Interviewer: An arginine on a helix, across from a beta strand, marks this site on the PDZ domain of human Ligand of Numb protein X 2.

The target sequence is: TIEIHRSNPYIQLGISIVGGNETPLINIVIQEVYRDGVIARDGRLLAGDQILQVNNYNISNVSHNYARAVLSQPCNTLHLTVLRER

The starting antibody Fv is: VH: EVQLVQSGAEVKKPGASVKVSCKASGYTFSKYSIHWVRQAPGQGLEWIGGISLLFDIIKYRRKFQGRVTMTADTSTSTVYMELSSLRSEDTAVYYCTREDNTLVSYNFQYWGQGTLVTVSS VL: DVQVTQSPSSLSASVGDRVTITCRSSQSVTDEYDLAELSWYLHKPGKAPQLLIYGASYRASGVPDRFSGSGSGTDFTLTISSLQPEDFATYYCLQSYSKPWTFGQGTKVEIK

This is the structural model for those sequences.
């Protein structure tokens, strides 16, 4: 689990995602970590990481649009549960 | 930096085919979709179709179905669009563009420089 | 297919004017979570299109503050709060809600 803090809760995380249960890639996977974004500055997350949970929301086996909605919600403290395959 | 570099201008006769290339650099090629958009003289922008390299899915606008083929070569990080049975109304500037999927919307942030295809007798 | 119509098709304005361009889709392009698949582009002759606004209201990197977007559902607007000489161009909205993705027909903005 990773904790990300934003002093402005509306600042975008600076990532893109792919996947969702309507696609062959069922789980939500980070496609890109944009330079100079919140996630890039934190430095712990990488392209290819799977995001399984965001705060109280489970985003394993959910639609792409649901995952985007959850990840785009404004909040100061974001608890991310991620999976990185070898 | 993300760059899309297209092949040069083409002049074709009606009935011929054209194949435009789009060489990508500055990102992981196989994880993104590339779309093609054209603009005929005096006309607006028109979406032609797109190829998802991650999922191996191709979608064309119906009016081009049967005349357009999109392919990719991962060893050269290059996408190709081939348009056959050319007509004079296919005269246009053709752009490749990368699909970006931000957390709030899809969009086209990165574009090739454009390739003029002229179809004339 | 989702049809997208811009209004007006063209306009003339003076430097410093506020300009509003509208985009209307034949069906909602805002999903059940209020995320709009609507973006705005600027296009000048001889250049590739330039992204201005995505998600209906988010400014792309490097885009001046005078550009703003709003709207949801089927009705969207692009506003240029104080028109500058470099803003003469044709503006397009794009719906990316369902394929085929469709552009509006364009709005040509001419500086008086």
């Amino acid at each position: 689990t990773i904790e990300i803090h934003r002093s402005n809760p509306y600042i975008q995380l600076g990532i893109s995602i792919v996947g969702g249960n309507e696609t062959p890639l069922i789980n939500i996977v980070i496609q890109e970590v944009y330079r100079d974004g919140v996630i890039a500055r934190d430095g712990r997350l990488l392209a290819g990481d799977q995001i399984l949970q965001v705060n109280n929301y489970n985003i394993s086996n959910v639609s792409h649009n649901y995952a985007r909605a959850v990840l785009s919600q404004p909040c100061n403290t974001l608890h991310l549960t991620v999976l990185r395959e070898r | 930096e993300v760059q899309l570099v297209q092949s040069g201008a083409e002049v074709k006769k009606p009935g011929a085919s054209v194949k435009v290339s789009c060489k990508a650099s500055g990102y992981t090629f196989s994880k993104y979709s590339i779309h093609w958009v054209r603009q005929a003289p005096g006309q607006g922008l028109e979406w032609i179709g797109g190829i998802s390299l991650l999922f191996d899915i191709i979608k064309y606008r119906r009016k081009f179905q049967g005349r357009v083929t999109m392919t990719a070569d991962t060893s050269t990080s290059t996408v190709y669009m081939e348009l056959s049975s050319l007509r004079s109304e296919d005269t246009a500037v053709y752009y490749c563009t990368r699909e970006d999927n931000t957390l709030v919307s899809y969009n086209f942030q990165y574009w090739g420089q454009g390739t003029l295809v002229t179809v004339s007798s | 297919d989702v049809q997208v119509t811009q209004s007006p098709s063209s306009l003339s304005a003076s430097v410093g004017d506020r300009v509003t361009i509208t985009c209307r889709s034949s069906q909602s392009v805002t999903d059940e979570y209020d995320l709009a698949e609507l973006s705005w582009y600027l296009h000048k002759p001889g250049k590739a299109p330039q992204l201005l606004i995505y998600g209906a209201s988010y400014r792309a990197s490097g885009v001046p503050d005078r550009f703003s977007g709003s709207g949801s559902g089927t009705d969207f607007t692009l506003t240029i709060s104080s028109l500058q000489p470099e803003d003469f161009a044709t503006y397009y909205c794009l719906q990316s809600y369902s394929k085929p993705w469709t552009f509006g027909q364009g709005t040509k903005v001419e500086i008086k």

How do we judge binding?

Designer: Every structure here is predicted, and every outcome is computed from those models rather than measured. Numbering runs sequentially along each chain, and VH or VL marks the binder's residues. The starting design has no reliable placement on the target.

Interviewer: What does VH L54Y + VL D31H do?

Designer: It is computed to be unfavorable. Aromatic rings replace a CDR-H2 leucine and a CDR-L1 aspartate, but the pose stays too uncertain to explain the decline.

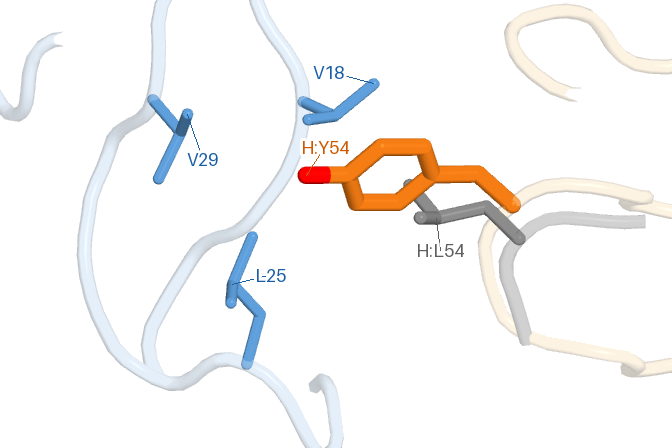
VH L54Y near target V18, L25 and V29, with the old side chain gray, the new one orange and target residues blue. Each close-up shows one of several predicted models, with close polar atoms joined by dashes; some don't hold up in repeat predictions, and the text doesn't count them.

Interviewer: And VH K31L?

Designer: That is computed to be neutral against the start. Trading a positive charge for a hydrophobic side chain in CDR-H1 leaves the docking unresolved.

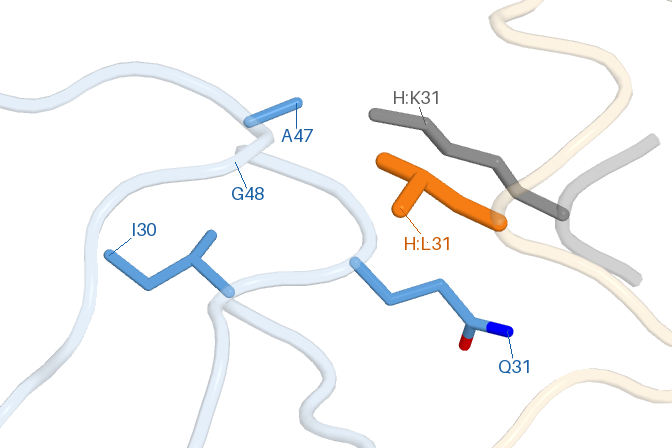
VH K31L with target I30, Q31 and A47.

Interviewer: What about VH Y32N + VH V104Y + VH S105W + VL L35Y?

Designer: Together they are computed to be unfavorable. CDR-H1 loses a ring while CDR-H3 and CDR-L1 gain aromatic bulk. No dependable pose emerges, and no single edit can be blamed.

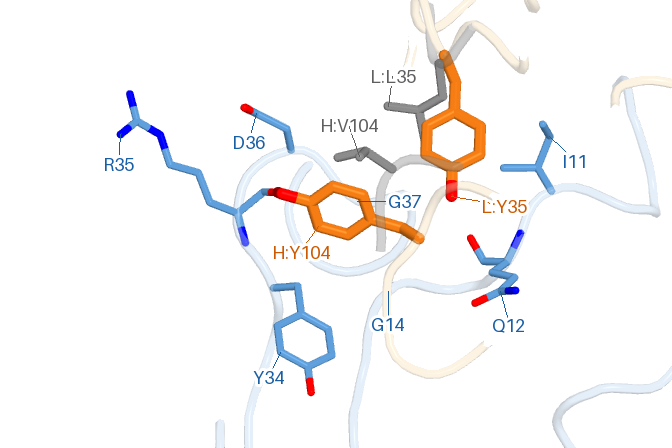
VH V104Y + VL L35Y with target Q12, Y34 and D36, the old binder laid onto the new pose.

Interviewer: How does VH L103Q fare?

Designer: It is computed to make little difference. This CDR-H3 position turns polar, and the binder's placement remains uncertain.

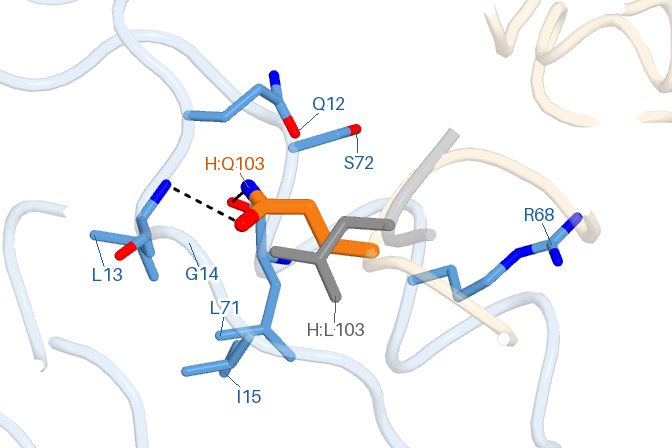
VH L103Q with target I15, R68 and L71.

Interviewer: And VH Y32G + VH R98N + VH L103W + VH Y106D?

Designer: This design is computed to be unfavorable. It removes tyrosines from CDR-H1 and CDR-H3, and gives the latter a tryptophan and a more negative charge. There are no trustworthy contacts to interpret.

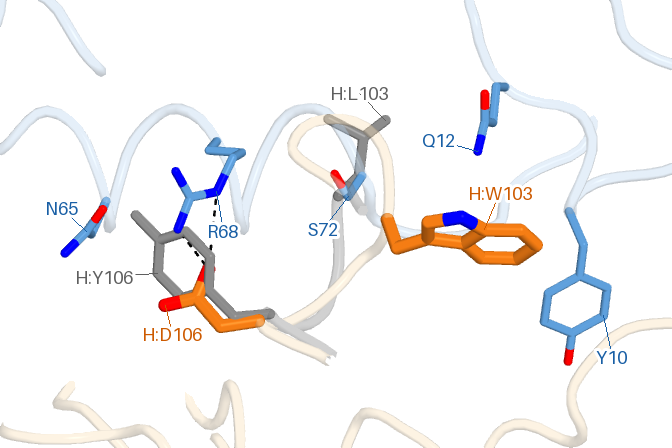
VH L103W + VH Y106D with target Q12, N65 and R68, the old binder laid onto the new pose.

Interviewer: What comes of VH N101M + VL L35D?

Designer: The pair is computed to be unfavorable. CDR-H3 loses a hydrogen-bonding amide and CDR-L1 gains an acid, but without a settled pose the cause is unclear.

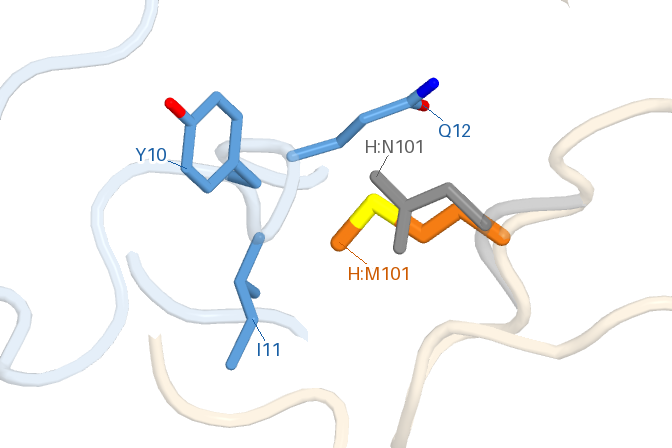
VH N101M with target Y10, I11 and Q12, the old binder laid onto the new pose.

Interviewer: And VL L35F?

Designer: Phenylalanine is computed to be neutral here. A larger hydrophobic group in CDR-L1 does not settle the docking, so the start remains the best design so far.

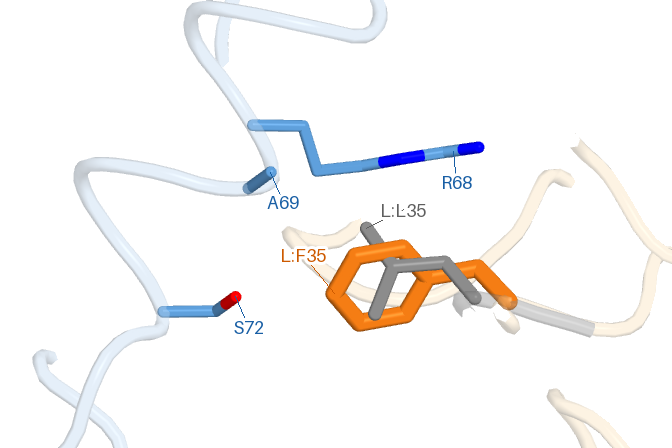
VL L35F with target R68, A69 and S72.

Interviewer: What about VH Y32H + VH L103P?

Designer: This pair is computed to be favorable, and both edits carry forward. A credible pose appears. In CDR-H1, VH H32 hydrogen-bonds to and rests against target Q31. In CDR-H3, VH P103 nestles between the target's strand residue I15 and helix residues L71 and S72. Proline restricts the backbone and may hold the loop in a fitting shape, though this design cannot separate the two edits.

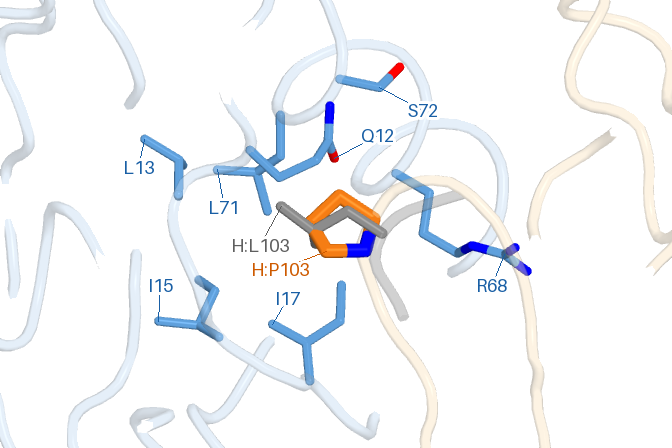
VH L103P with target I15, L71 and S72.

Interviewer: How does VH N101Y fare on that background?

Designer: It is computed to be strongly unfavorable, so asparagine stays. VH N101 pairs backbone to backbone with target I17, while its side chain hydrogen-bonds to that residue's backbone and to target H64. With tyrosine, the reliable pose disappears. The ring probably cannot fit where a small amide links strand and helix.

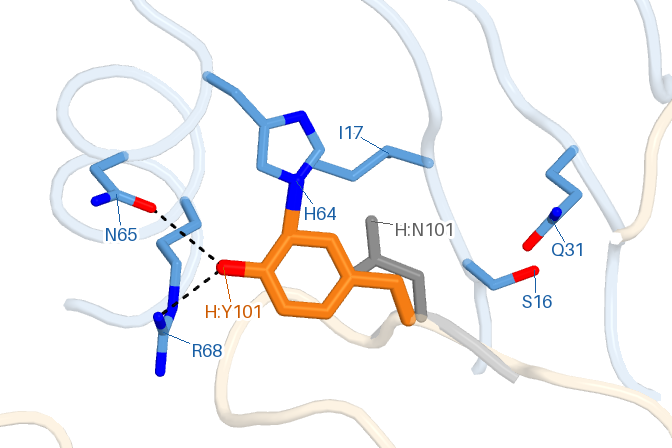
VH N101Y with target I17, H64 and R68.

Interviewer: And its neighbor, VH D100I?

Designer: Isoleucine is computed to be favorable and joins the best design so far. The aspartate touches and hydrogen-bonds to target Y34, but sits near the negative target E32. Isoleucine gives up the hydrogen bond and keeps the packing, so relief of charge repulsion is a plausible reason. Elsewhere, VH H32 gains contact with target E32, and VH V104 loses a backbone hydrogen bond to target R68.

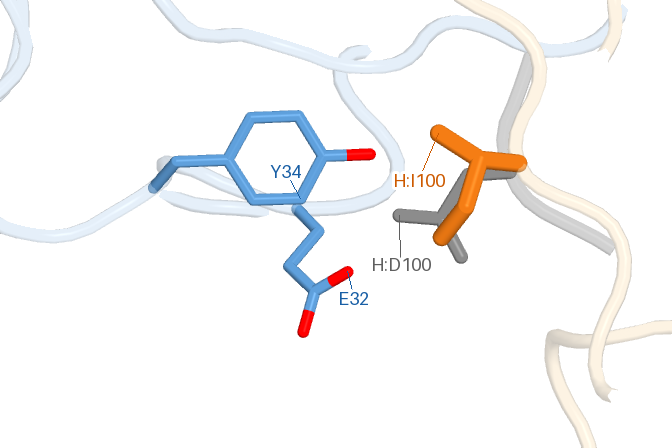
VH D100I with target E32 and Y34.

Interviewer: What does VH F29L + VH I57T + VH S105G + VL D31N do?

Designer: The set is computed to be favorable, and all four are kept. VH positions 29 and 57 make no lasting target contact before or after, and VH 105 only grazes target R68 either way. VL 31 sheds its charge and now brushes target R68 as well as N65.

The clearer changes are indirect. Target R68 gains a hydrogen bond from the VH P103 backbone and packing from VH Y106. Meanwhile, VH H32 leaves target E32, and VH P103 leaves target I15. Glycine might let CDR-H3 resettle, but no edit can take the credit alone.

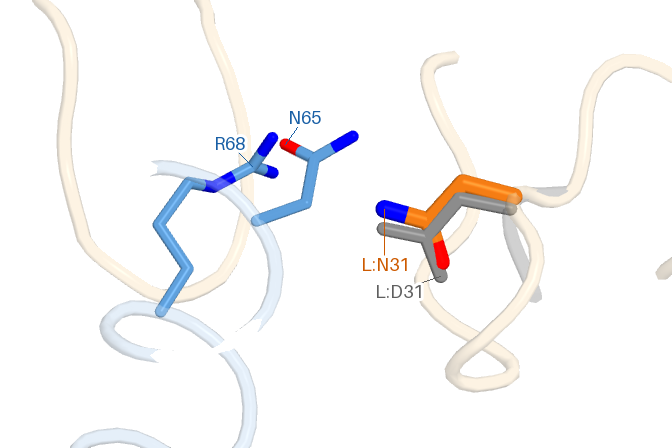
VL D31N with target N65 and R68.

Interviewer: And VH Y106D by itself?

Designer: It is computed to be neutral and is not kept. Packing against target R68 becomes a salt bridge, and VL N31 gains a hydrogen bond to target N65. However, the VH P103 backbone loses its bond to target R68, so gains and losses may cancel.

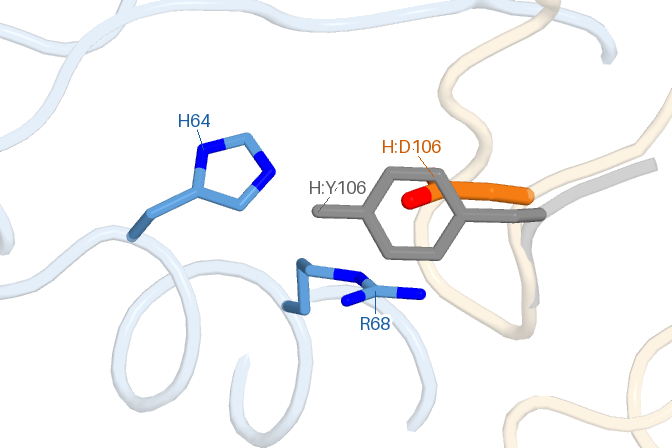
VH Y106D with target H64 and R68.

Interviewer: What about VL S61K?

Designer: Lysine is computed to leave things about level, so serine stays. A glancing CDR-L2 contact with target D36 becomes a salt bridge. The cost of pulling charges from water and ordering a flexible lysine may offset the attraction.

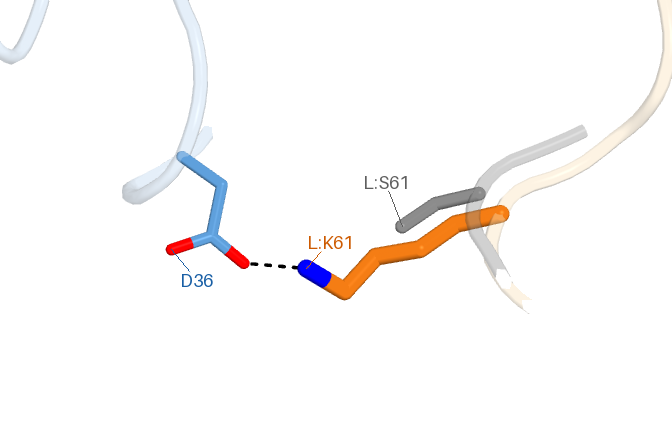
VL S61K with target D36.

Interviewer: How does VH P103L fare?

Designer: Restoring leucine is computed to be unfavorable, so proline remains. Leucine keeps the backbone bond to target R68 and contact with target L71, and adds packing against target I17 and R68. New hydrogen bonds also join VH H32, N101 and Y106 to target E32, Q31 and H64, respectively.

Yet VH N101 loses its backbone pairing with target I17, VH I100 comes off target Y34, and VH V104 comes off target Q12. This suggests that the loop shape proline supports matters more than extra contacts.

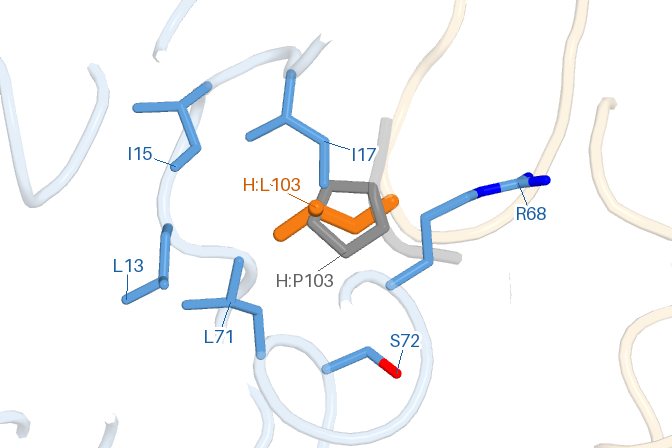
VH P103L with target I17, R68 and L71.

Interviewer: And VH L54W + VH P103Q + VH Y106E + VL Y58T?

Designer: That combination is computed to be strongly unfavorable and is dropped. VH W54 keeps target V18 and reaches target L25. VH Q103 hydrogen-bonds to target Q12 and lies against target R68, L71 and S72, but lacks proline's backbone bond to the arginine. VH E106 merely skims that arginine, where tyrosine packs against it, and VL T58 loses target Q12.

Elsewhere, VH I100 leaves target Y34, while VH H32 and F55 gain contact with target E32 and V18, respectively. Losing the proline and both tyrosines may outweigh the gains, but the blame cannot be divided.

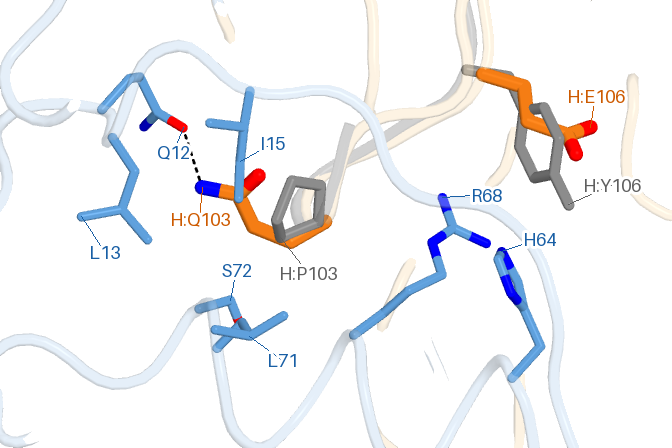
VH P103Q + VH Y106E with target Q12, R68 and L71.

Interviewer: Which design is best overall?

Designer: The one carrying VH F29L + VH Y32H + VH I57T + VH D100I + VH L103P + VH S105G + VL D31N. It is computed to be far more favorable than the start, with moderate confidence in its predicted interface.

Its sequence is: VH: EVQLVQSGAEVKKPGASVKVSCKASGYTLSKHSIHWVRQAPGQGLEWIGGISLLFDTIKYRRKFQGRVTMTADTSTSTVYMELSSLRSEDTAVYYCTREINTPVGYNFQYWGQGTLVTVSS VL: DVQVTQSPSSLSASVGDRVTITCRSSQSVTNEYDLAELSWYLHKPGKAPQLLIYGASYRASGVPDRFSGSGSGTDFTLTISSLQPEDFATYYCLQSYSKPWTFGQGTKVEIK

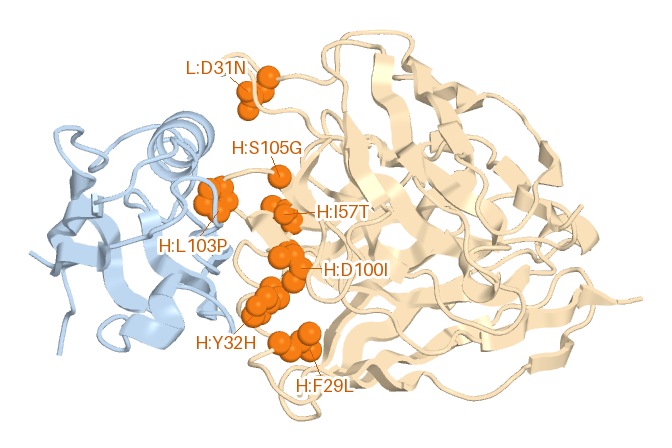
The final complex, target pale blue and binder pale orange, with side chains that differ from the start as orange spheres.

Interviewer: What does this target want from a binder?

Designer: The predictions favor a CDR-H3 lying between the target's strand and helix. That means a small amide at VH 101 for target I17 and H64, proline at VH 103 against target L71, and an uncharged, hydrophobic side chain at VH 100 against target Y34. Target R68 is the hub, hydrogen-bonded to the backbones of VH T102 and P103, flanked by VH Y106 and VL L35, and salt-bridged to VL E37.

Around this core, the model places VH H32 on target Q31 and pairs VH R98 with target E32. Hydrophobic VH L54 and F55 cover target V18 and T23 to L25, VL Y33 lies on the helix, and VH V104 and VL Y58 meet target Q12.

The predictions argue against a bulky ring at VH 101, an acid at VH 100 beside target E32, and leucine in place of the VH 103 proline. New salt bridges at VH 106 or VL 61 bring no computed gain.